# Side-chain replacements in a nanobody against a DUF3224 protein

The nanobody covered a surface of β-strands and adjoining loops on a DUF3224 domain-containing protein from Pseudomonadota. This surface combined hydrophobic side chains, accessible backbone groups and charged residues. All structures and outcomes were computed by prediction, and none was measured in an experiment.

Target sequence: MQNTATGTFDVKLTPIGSDDGPIGGMSIDKTFRGDLQGTSAGQMLAFRSGVEGSAGYVAMERVTATLGGKQGSFILQHSGLMDKGTPSLTVVVVPDSASDGLTGLTGTMTIDALQDRHDYVFRYKL

Starting nanobody: EVQLLESGGGEVQPGGSLRLSCAASGFSVSGSFLSWYRQAPGKQREWVSTIIFFGLKQYAESVKGRFTISRDNAKNTLYLQMSSLRAEDTAVYYCAKVNPGSLLNFRSPSNVEYWGQGTLVTVKP

Backbone model:
């Protein structure tokens, strides 16, 4: 039962706390459109070095959405690195985090930030 | 030496489109936090849009859905595609490089490391 959901999202990142340490926090708010329809809220921790294009982040976000005609929520975990401009990114559903109609959901998401939008491809089993 | 040189401003009818360009030198636009700001006559300089790590794009609420920030790494150039322009969009537009150590407050003009000279956009009444 491997399924694929595609679409776009908008994201708002808002700093949390003071800007006086090397590791920064941001809140995440997304609106998902397309096959996954809903919103998410979460938090990000990030670090940017003095080397151009070298940075890393981790994040967790709770998605509340309709997927495949079913309504529920689940947690996405992000781990991202950029090494002098070369990105690597992993986005996965946290095991057993899904609720309601999405109970048992597993999957991974890829994100492609094109010039004019943010595209996702969510590969999942339900 | 870091330089940011804006171009593409001009007069446009309401509902029209313009593309602003910002040619960068002295650093790579790839992986940099780059922003557009604007300043209307008699107003404070306000944030318009930022492109941050992984190519994520942020927009001021007033321009969301109408403006698109982008970059061309091969040309080392930042762009702002503006559409559905309104009289309220009339301003001098500035390209900006955000301080590489200033992750949290990328929207604040106090965290801008380098400013361009600006390019005027006028939306006719």
């Amino acid at each position: 039962m491997q399924n694929t959901a595609t679409g776009t999202f908008d994201v708002k990142l808002t700093p949390i706390g003071s800007d006086d340490g090397p590791i920064g926090g941001m809140s995440i708010d997304k609106t998902f459109r397309g096959d996954l329809q809903g919103t998410s809220a979460g938090q990000m921790l990030a670090f940017r070095s003095g080397v151009e294009g070298s940075a890393g982040y981790v994040a967790m976000e709770r998605v509340t959405a309709t997927l495949g005609g079913k309504q529920g929520s689940f947690i996405l975990q992000h781990s991202g690195l950029m090494d002098k401009g070369t990105p690597s990114l992993t986005v996965v559903v946290v095991p057993d985090s899904a609720s309601d109609g999405l109970t048992g959901l597993t999957g991974t998401m890829t994100i492609d930030a094109l010039q004019d939008r943010h595209d996702y491809v969510f590969r999942y089993k339900l | 030496e870091v330089q940011l040189l804006e171009s593409g401003g001009g007069e446009v009818q309401p509902g029209g489109s313009l593309r602003l360009s910002c040619a960068a030198s002295g650093f790579s636009v790839s992986g940099s936090f780059l922003s557009w700001y604007r300043q209307a006559p008699g107003k404070q300089r306000e944030w318009v849009s930022t492109i941050i790590f992984f190519g994520l794009k942020q927009y001021a609420e007033s321009v969301k859905g109408r403006f698109t920030i982008s970059r061309d790494n091969a040309k080392n150039t930042l762009y702002l595609q503006m559409s559905s322009l309104r009289a309220e969009d009339t301003a001098v537009y500035y390209c900006a490089k955000v301080n590489p150590g200033s992750l949290l407050n990328f929207r604040s003009p106090s965290n801008v490391e380098y400013w361009g000279q600006g390019t005027l956009v006028t939306v006719k009444p």

Numbering is sequential along each chain and follows no antibody scheme. All replacements were in the binder, whose complementarity-determining loops are called CDR1, CDR2 and CDR3.

## p.Lys57Trp and p.Gln58Glu

In CDR2, Lys57 hydrogen-bonded to the backbone of target Gln115 and, through its own backbone, to target His118. Gln58 bonded to the backbone of target Val11 and Leu13 and lay against target Lys12. With both replaced, predicted affinity decreased, and the starting design remained the current lead. The mutant could not be placed reliably, so its contacts were unknown. Disrupted hydrogen bonding was a plausible cause, attributable to neither replacement alone.

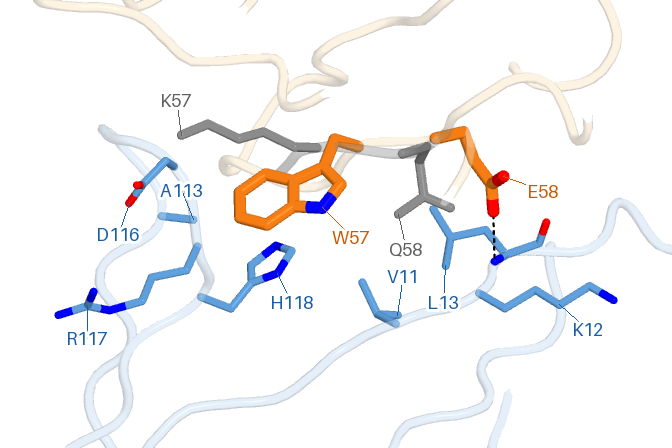
p.Lys57Trp and p.Gln58Glu near target Val11 to Leu13 and Asp116 to His118, with old side chains gray, new ones orange and target residues blue. In every panel, a dashed line is a polar contact in that particular model; the text goes by what most predictions agree on, which may be fewer bonds.

## p.Gly31Ser

The backbone of Gly31 in CDR1 hydrogen-bonded to target Arg48. Serine made the modelled interaction much stronger and was carried forward. Its backbone bonded to that of target Gly53. Elsewhere, binder Lys57 gained a bond to the target Ala113 backbone, the binder Asn99 backbone engaged target Arg48, and binder Pro100 met target Glu52. Being less flexible than glycine, serine may have favored a better-fitting loop conformation.

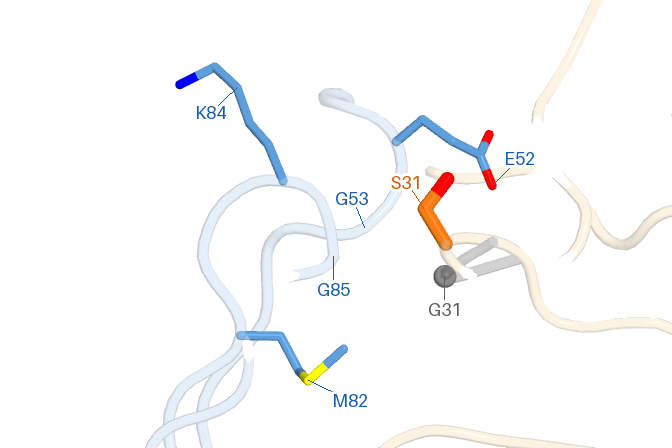
p.Gly31Ser with target Glu52, Gly53, Met82, Lys84 and Gly85.

## p.Phe33Glu, p.Ser102Asn and p.Asn105Tyr

Phe33 in CDR1 rested against target Arg48, while Ser102 and Asn105 in CDR3 grazed target Arg48 and Asp19, respectively. The mutant came out far behind the current lead in the prediction. Glu33 formed a salt bridge with target Arg48 and Tyr105 bonded to the target Gly17 backbone, but Asn102 had no persistent partner, and the recently gained contacts of binder Lys57, Asn99 and Pro100 disappeared. The salt bridge may not have repaid the cost of desolvating glutamate, although the replacements were not separated.

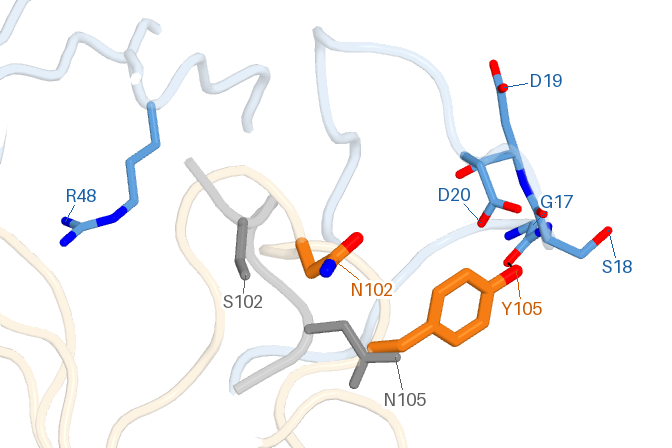
p.Asn105Tyr and p.Ser102Asn with target Gly17 to Asp20 and Arg48.

## p.Val98Ser

Val98 in CDR3 made only marginal contact with target Arg48. Predicted affinity increased with serine, and this mutant became the current lead. Ser98 hydrogen-bonded to the arginine, suggesting that a small hydroxyl-bearing side chain suited the nearby guanidinium group better than a nonpolar one.

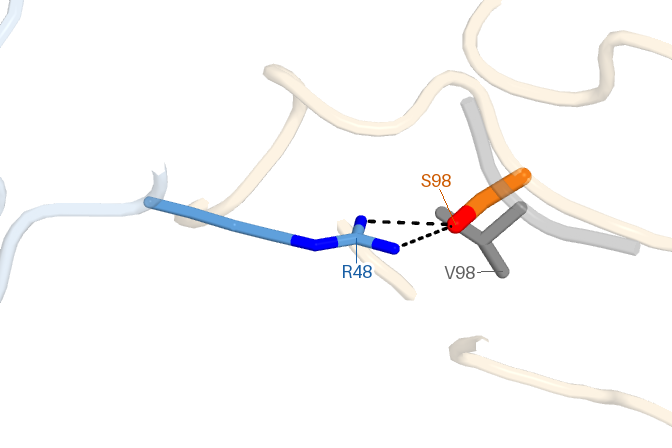
p.Val98Ser beside target Arg48.

## p.Ser98Ala and p.Leu104Gly

Within CDR3, Ser98 bonded to target Arg48, and Leu104 lay across target Asp19, Gly24 and Met26. Shortening both weakened the modelled interaction, so neither replacement was kept. Ala98 lost the hydrogen bond, Gly104 only skimmed the surface, and CDR2 contacts rearranged. Loss of the hydroxyl, of the leucine packing or of both could have been responsible.

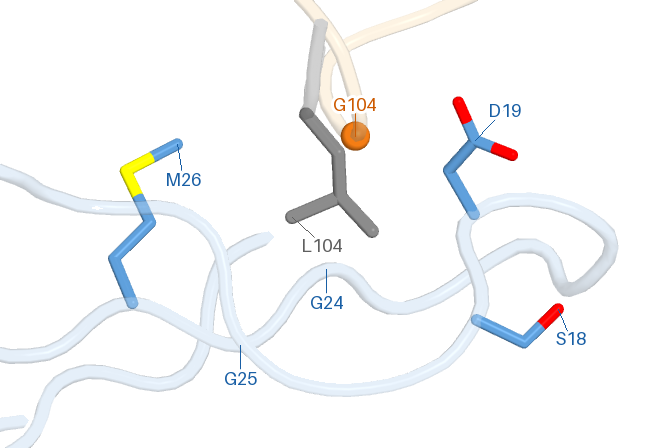
p.Leu104Gly with target Ser18, Asp19 and Gly24 to Met26.

## p.Lys57His

In the current lead, Lys57 bonded to the backbone of target Ala113 and Gln115 and contacted target Asp116 and His118. The modelled interface deteriorated sharply with histidine, and lysine was retained. His57 kept only packing against target His118, and binder Gln58 lost its contacts with target Val11 and Lys12. The shorter, largely neutral ring probably could not reproduce the reach and charge of lysine.

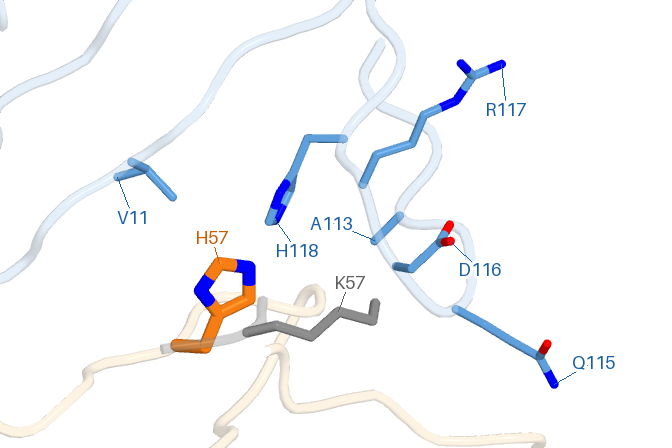
p.Lys57His with target Val11, Ala113 and Gln115 to His118.

## p.Gly55Asn and p.Gln58Val

Gly55 in CDR2 brushed target Ala113 and His118, while Gln58 bonded to the target strand at Val11 and Leu13. This mutant came out ahead in the prediction, and both replacements were adopted. The nanobody shifted on the target: Asn55 bonded to the target Ala113 backbone, and Val58 nestled against target Leu13, Thr14, Pro15 and Met26. Framework Trp47 reached target Pro15, whereas binder Ser31 lost its bond to target Gly53. Nonpolar packing and the new bond may together have outweighed the lost contacts, but their shares were unresolved.

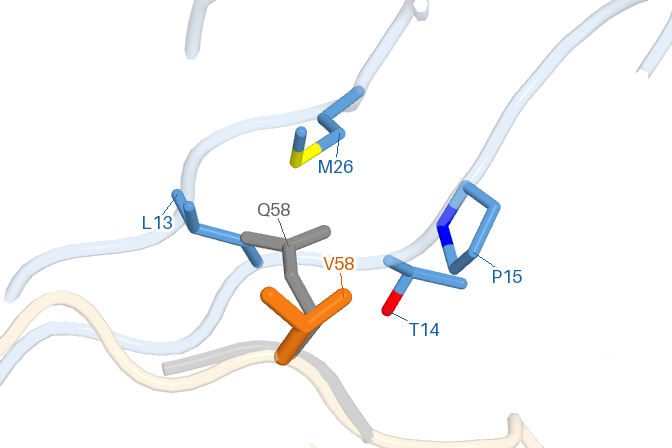
p.Gln58Val with target Leu13, Thr14, Pro15 and Met26, the previous binder superposed on the new pose.

## p.Phe54Tyr

Phe54 in CDR2 sat among target Tyr57, Gly80, Leu81, Met82 and Pro87. Tyrosine left predicted affinity essentially unchanged and was not adopted. It preserved most of the packing and bonded to the backbone of target Leu81 and Ser88, while CDR3 lost contacts with target Pro22 and Asp19. The added bonds may merely have offset these losses and the cost of burying a hydroxyl.

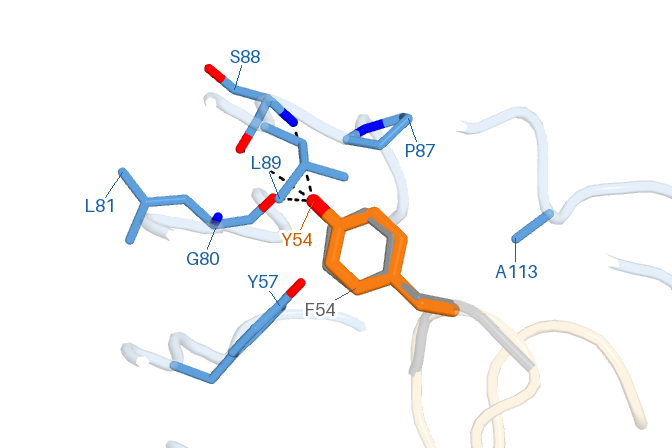
p.Phe54Tyr with target Tyr57, Gly80, Leu81 and Pro87 to Leu89.

## p.Ser102Lys

Ser102 in CDR3 now hydrogen-bonded to target Arg48. The lysine mutant finished about level with the current lead in the prediction, and serine stayed. Lys102 scarcely reached the arginine, while binder Arg107 gained a bond to the target Gly17 backbone. The serine bond therefore seemed dispensable or readily compensated.

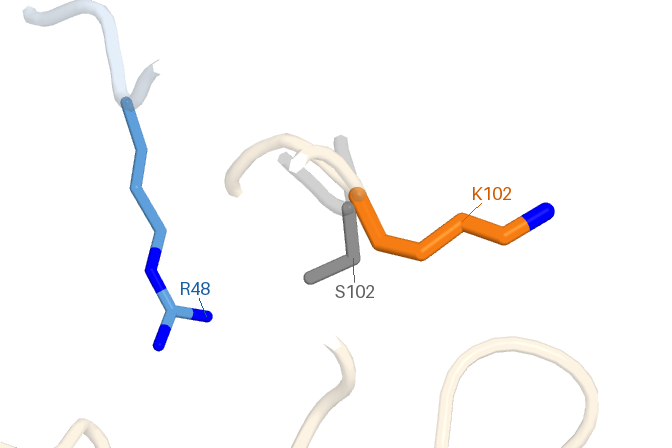
p.Ser102Lys beside target Arg48.

## p.Arg107Tyr

Arg107 in CDR3 bonded to the target Pro15 backbone and formed a salt bridge with target Asp19. The modelled interaction was about as strong with tyrosine, which was not retained. Tyr107 leaned on the proline instead, and binder Asn105 lost its bond to target Asp19. Ring packing may have substituted for polar contacts of modest net value.

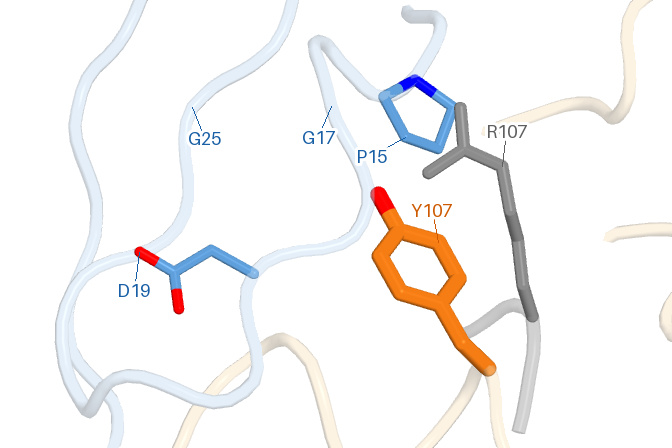
p.Arg107Tyr with target Pro15, Gly17, Asp19 and Gly25.

## p.Ser31Arg, p.Lys57His and p.Leu104Phe

Ser31 lightly touched target Glu52 and Gly53, and Leu104 rested on target Gly24 and Ala46. Lys57 paired backbone to backbone with target Leu13 and formed a salt bridge with target Asp116. The combined replacements were expected to reduce affinity and were discarded. Arg31 bonded to the target Lys84 backbone, and Phe104 extended its packing to target Met26, Phe47 and Arg48. His57 kept the backbone pairing but exchanged the salt bridge for a hydrogen bond. Histidine was a plausible culprit given its earlier result, although that came from a different pose.

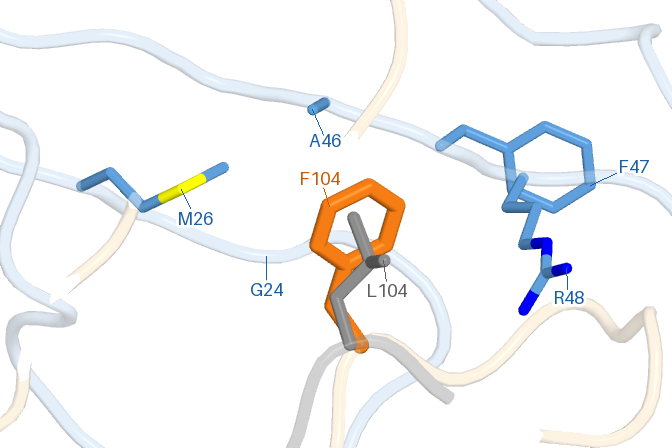
p.Leu104Phe with target Gly24, Met26 and Ala46 to Arg48.

## p.Ser32Ala, p.Asn99Lys and p.Ser108Asn

Ser32 in CDR1 hydrogen-bonded to target Glu52. In CDR3, the Asn99 backbone bonded to target Arg48, and Ser108 had no lasting target contact. The modelled interface improved, making this mutant the current lead. Ala32 gave up its hydrogen bond, Lys99 kept the backbone bond, and Asn108 remained unengaged. These contacts did not explain the gain.

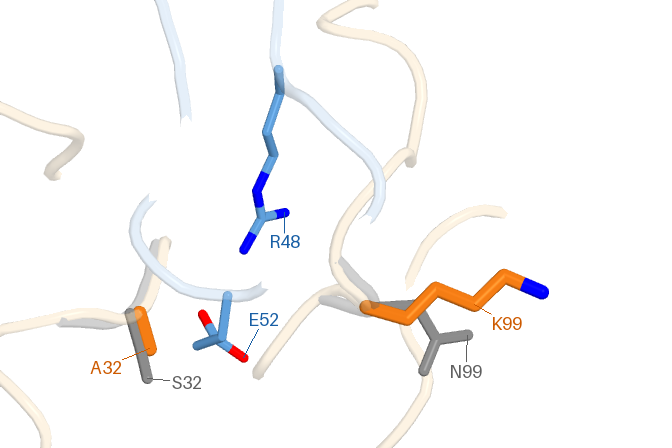
p.Asn99Lys and p.Ser32Ala with target Arg48 and Glu52.

## p.Phe33Trp

Phe33 still lay against target Arg48. Tryptophan made no appreciable difference to predicted affinity, so phenylalanine remained. Trp33 covered the same arginine, with some repacking around binder Ile52, Phe53 and Leu103. Either aromatic face apparently sufficed.

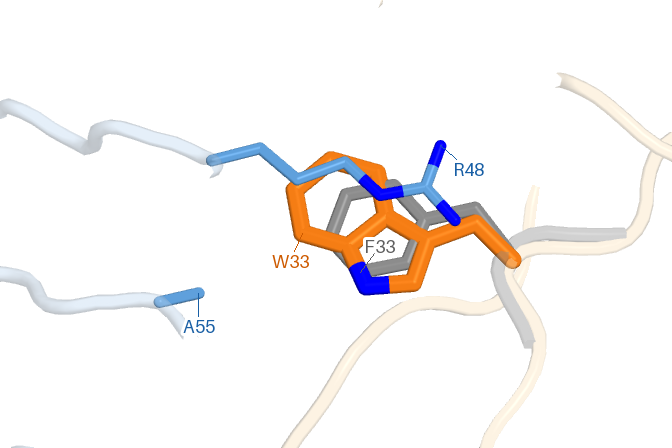
p.Phe33Trp with target Arg48 and Ala55.

## p.Ser28Thr

Ser28 in CDR1 had no consistent contact with the target. Predicted affinity held about steady with threonine, and the current lead was kept. Thr28 likewise found no partner, as expected of a conservative replacement outside the interface.

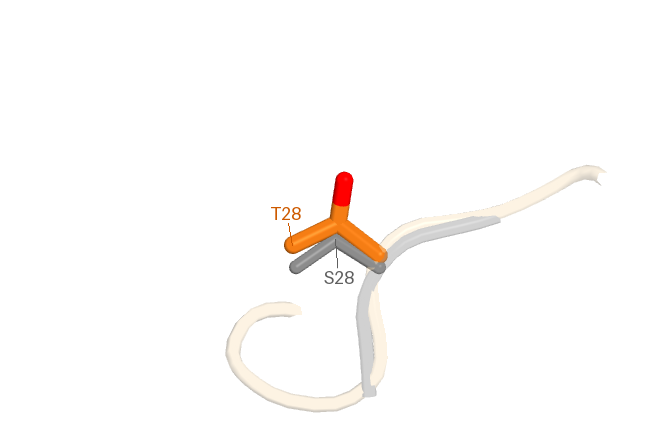
p.Ser28Thr, with no target residue close enough to be drawn.

## p.Ser31His and p.Arg107Met

Ser31 grazed target Glu52 and Gly53, while Arg107 now bonded to the target Gly17 backbone. The mutant came out roughly even in the prediction and was not carried forward. His31 settled against target Gly53 and Gly85, whereas Met107 only brushed target Ser18. A gain and a loss may have cancelled, or both may have mattered little.

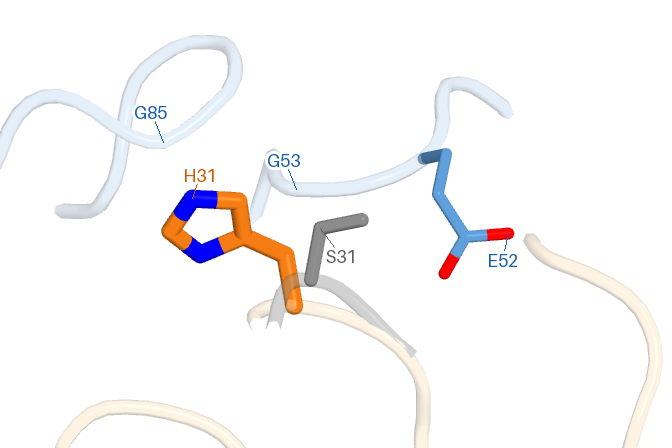
p.Ser31His with target Glu52, Gly53 and Gly85.

## The resulting design

The best design carried p.Gly31Ser, p.Ser32Ala, p.Gly55Asn, p.Gln58Val, p.Val98Ser, p.Asn99Lys and p.Ser108Asn. It came out far ahead of the starting nanobody in the prediction, with a confidently modelled interface.

Final nanobody: EVQLLESGGGEVQPGGSLRLSCAASGFSVSSAFLSWYRQAPGKQREWVSTIIFFNLKVYAESVKGRFTISRDNAKNTLYLQMSSLRAEDTAVYYCAKSKPGSLLNFRNPSNVEYWGQGTLVTVKP

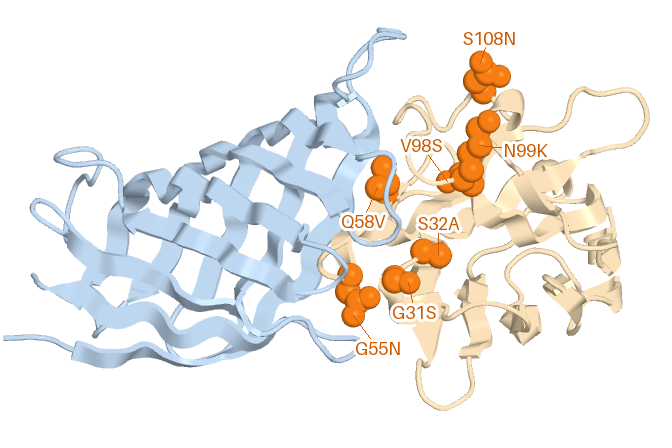
The final complex, with the target pale blue, the binder pale orange and side chains differing from the start as orange spheres.

## What the predictions favored

The predictions favored a hydrophobic CDR2 surface bordered by hydrogen bonds. Binder Phe53 and Phe54 covered the patch around target Tyr57, while binder Leu56 and Val58 lay around target Leu13, whose backbone paired with those of binder Lys57 and Tyr59. Polar Asn55, introduced together with Val58, reached the target backbone at Ala113 and Gln115. Binder position 57 did best with a long, positive lysine near target Asp116.

Around target Arg48, the favored arrangement was an aromatic ring at binder position 33 and a small hydrogen-bonding side chain at 98. Binder Lys97 paired with target Glu52, and binder Leu104 and Phe106 supplied nonpolar cover for target Gly24, Ala46 and Met26. Serine was strongly preferred to glycine at binder position 31, possibly for loop shape, whereas positions 28, 102 and 107 tolerated some variation.

The predictions argued most directly against histidine at binder position 57. Trp57 with Glu58, Ala98 with Gly104, and the combination containing Glu33 were also disfavored, though only as groups. Enlarging the aromatic side chains at binder positions 33 and 54 brought no predicted benefit, even when it added hydrogen bonds.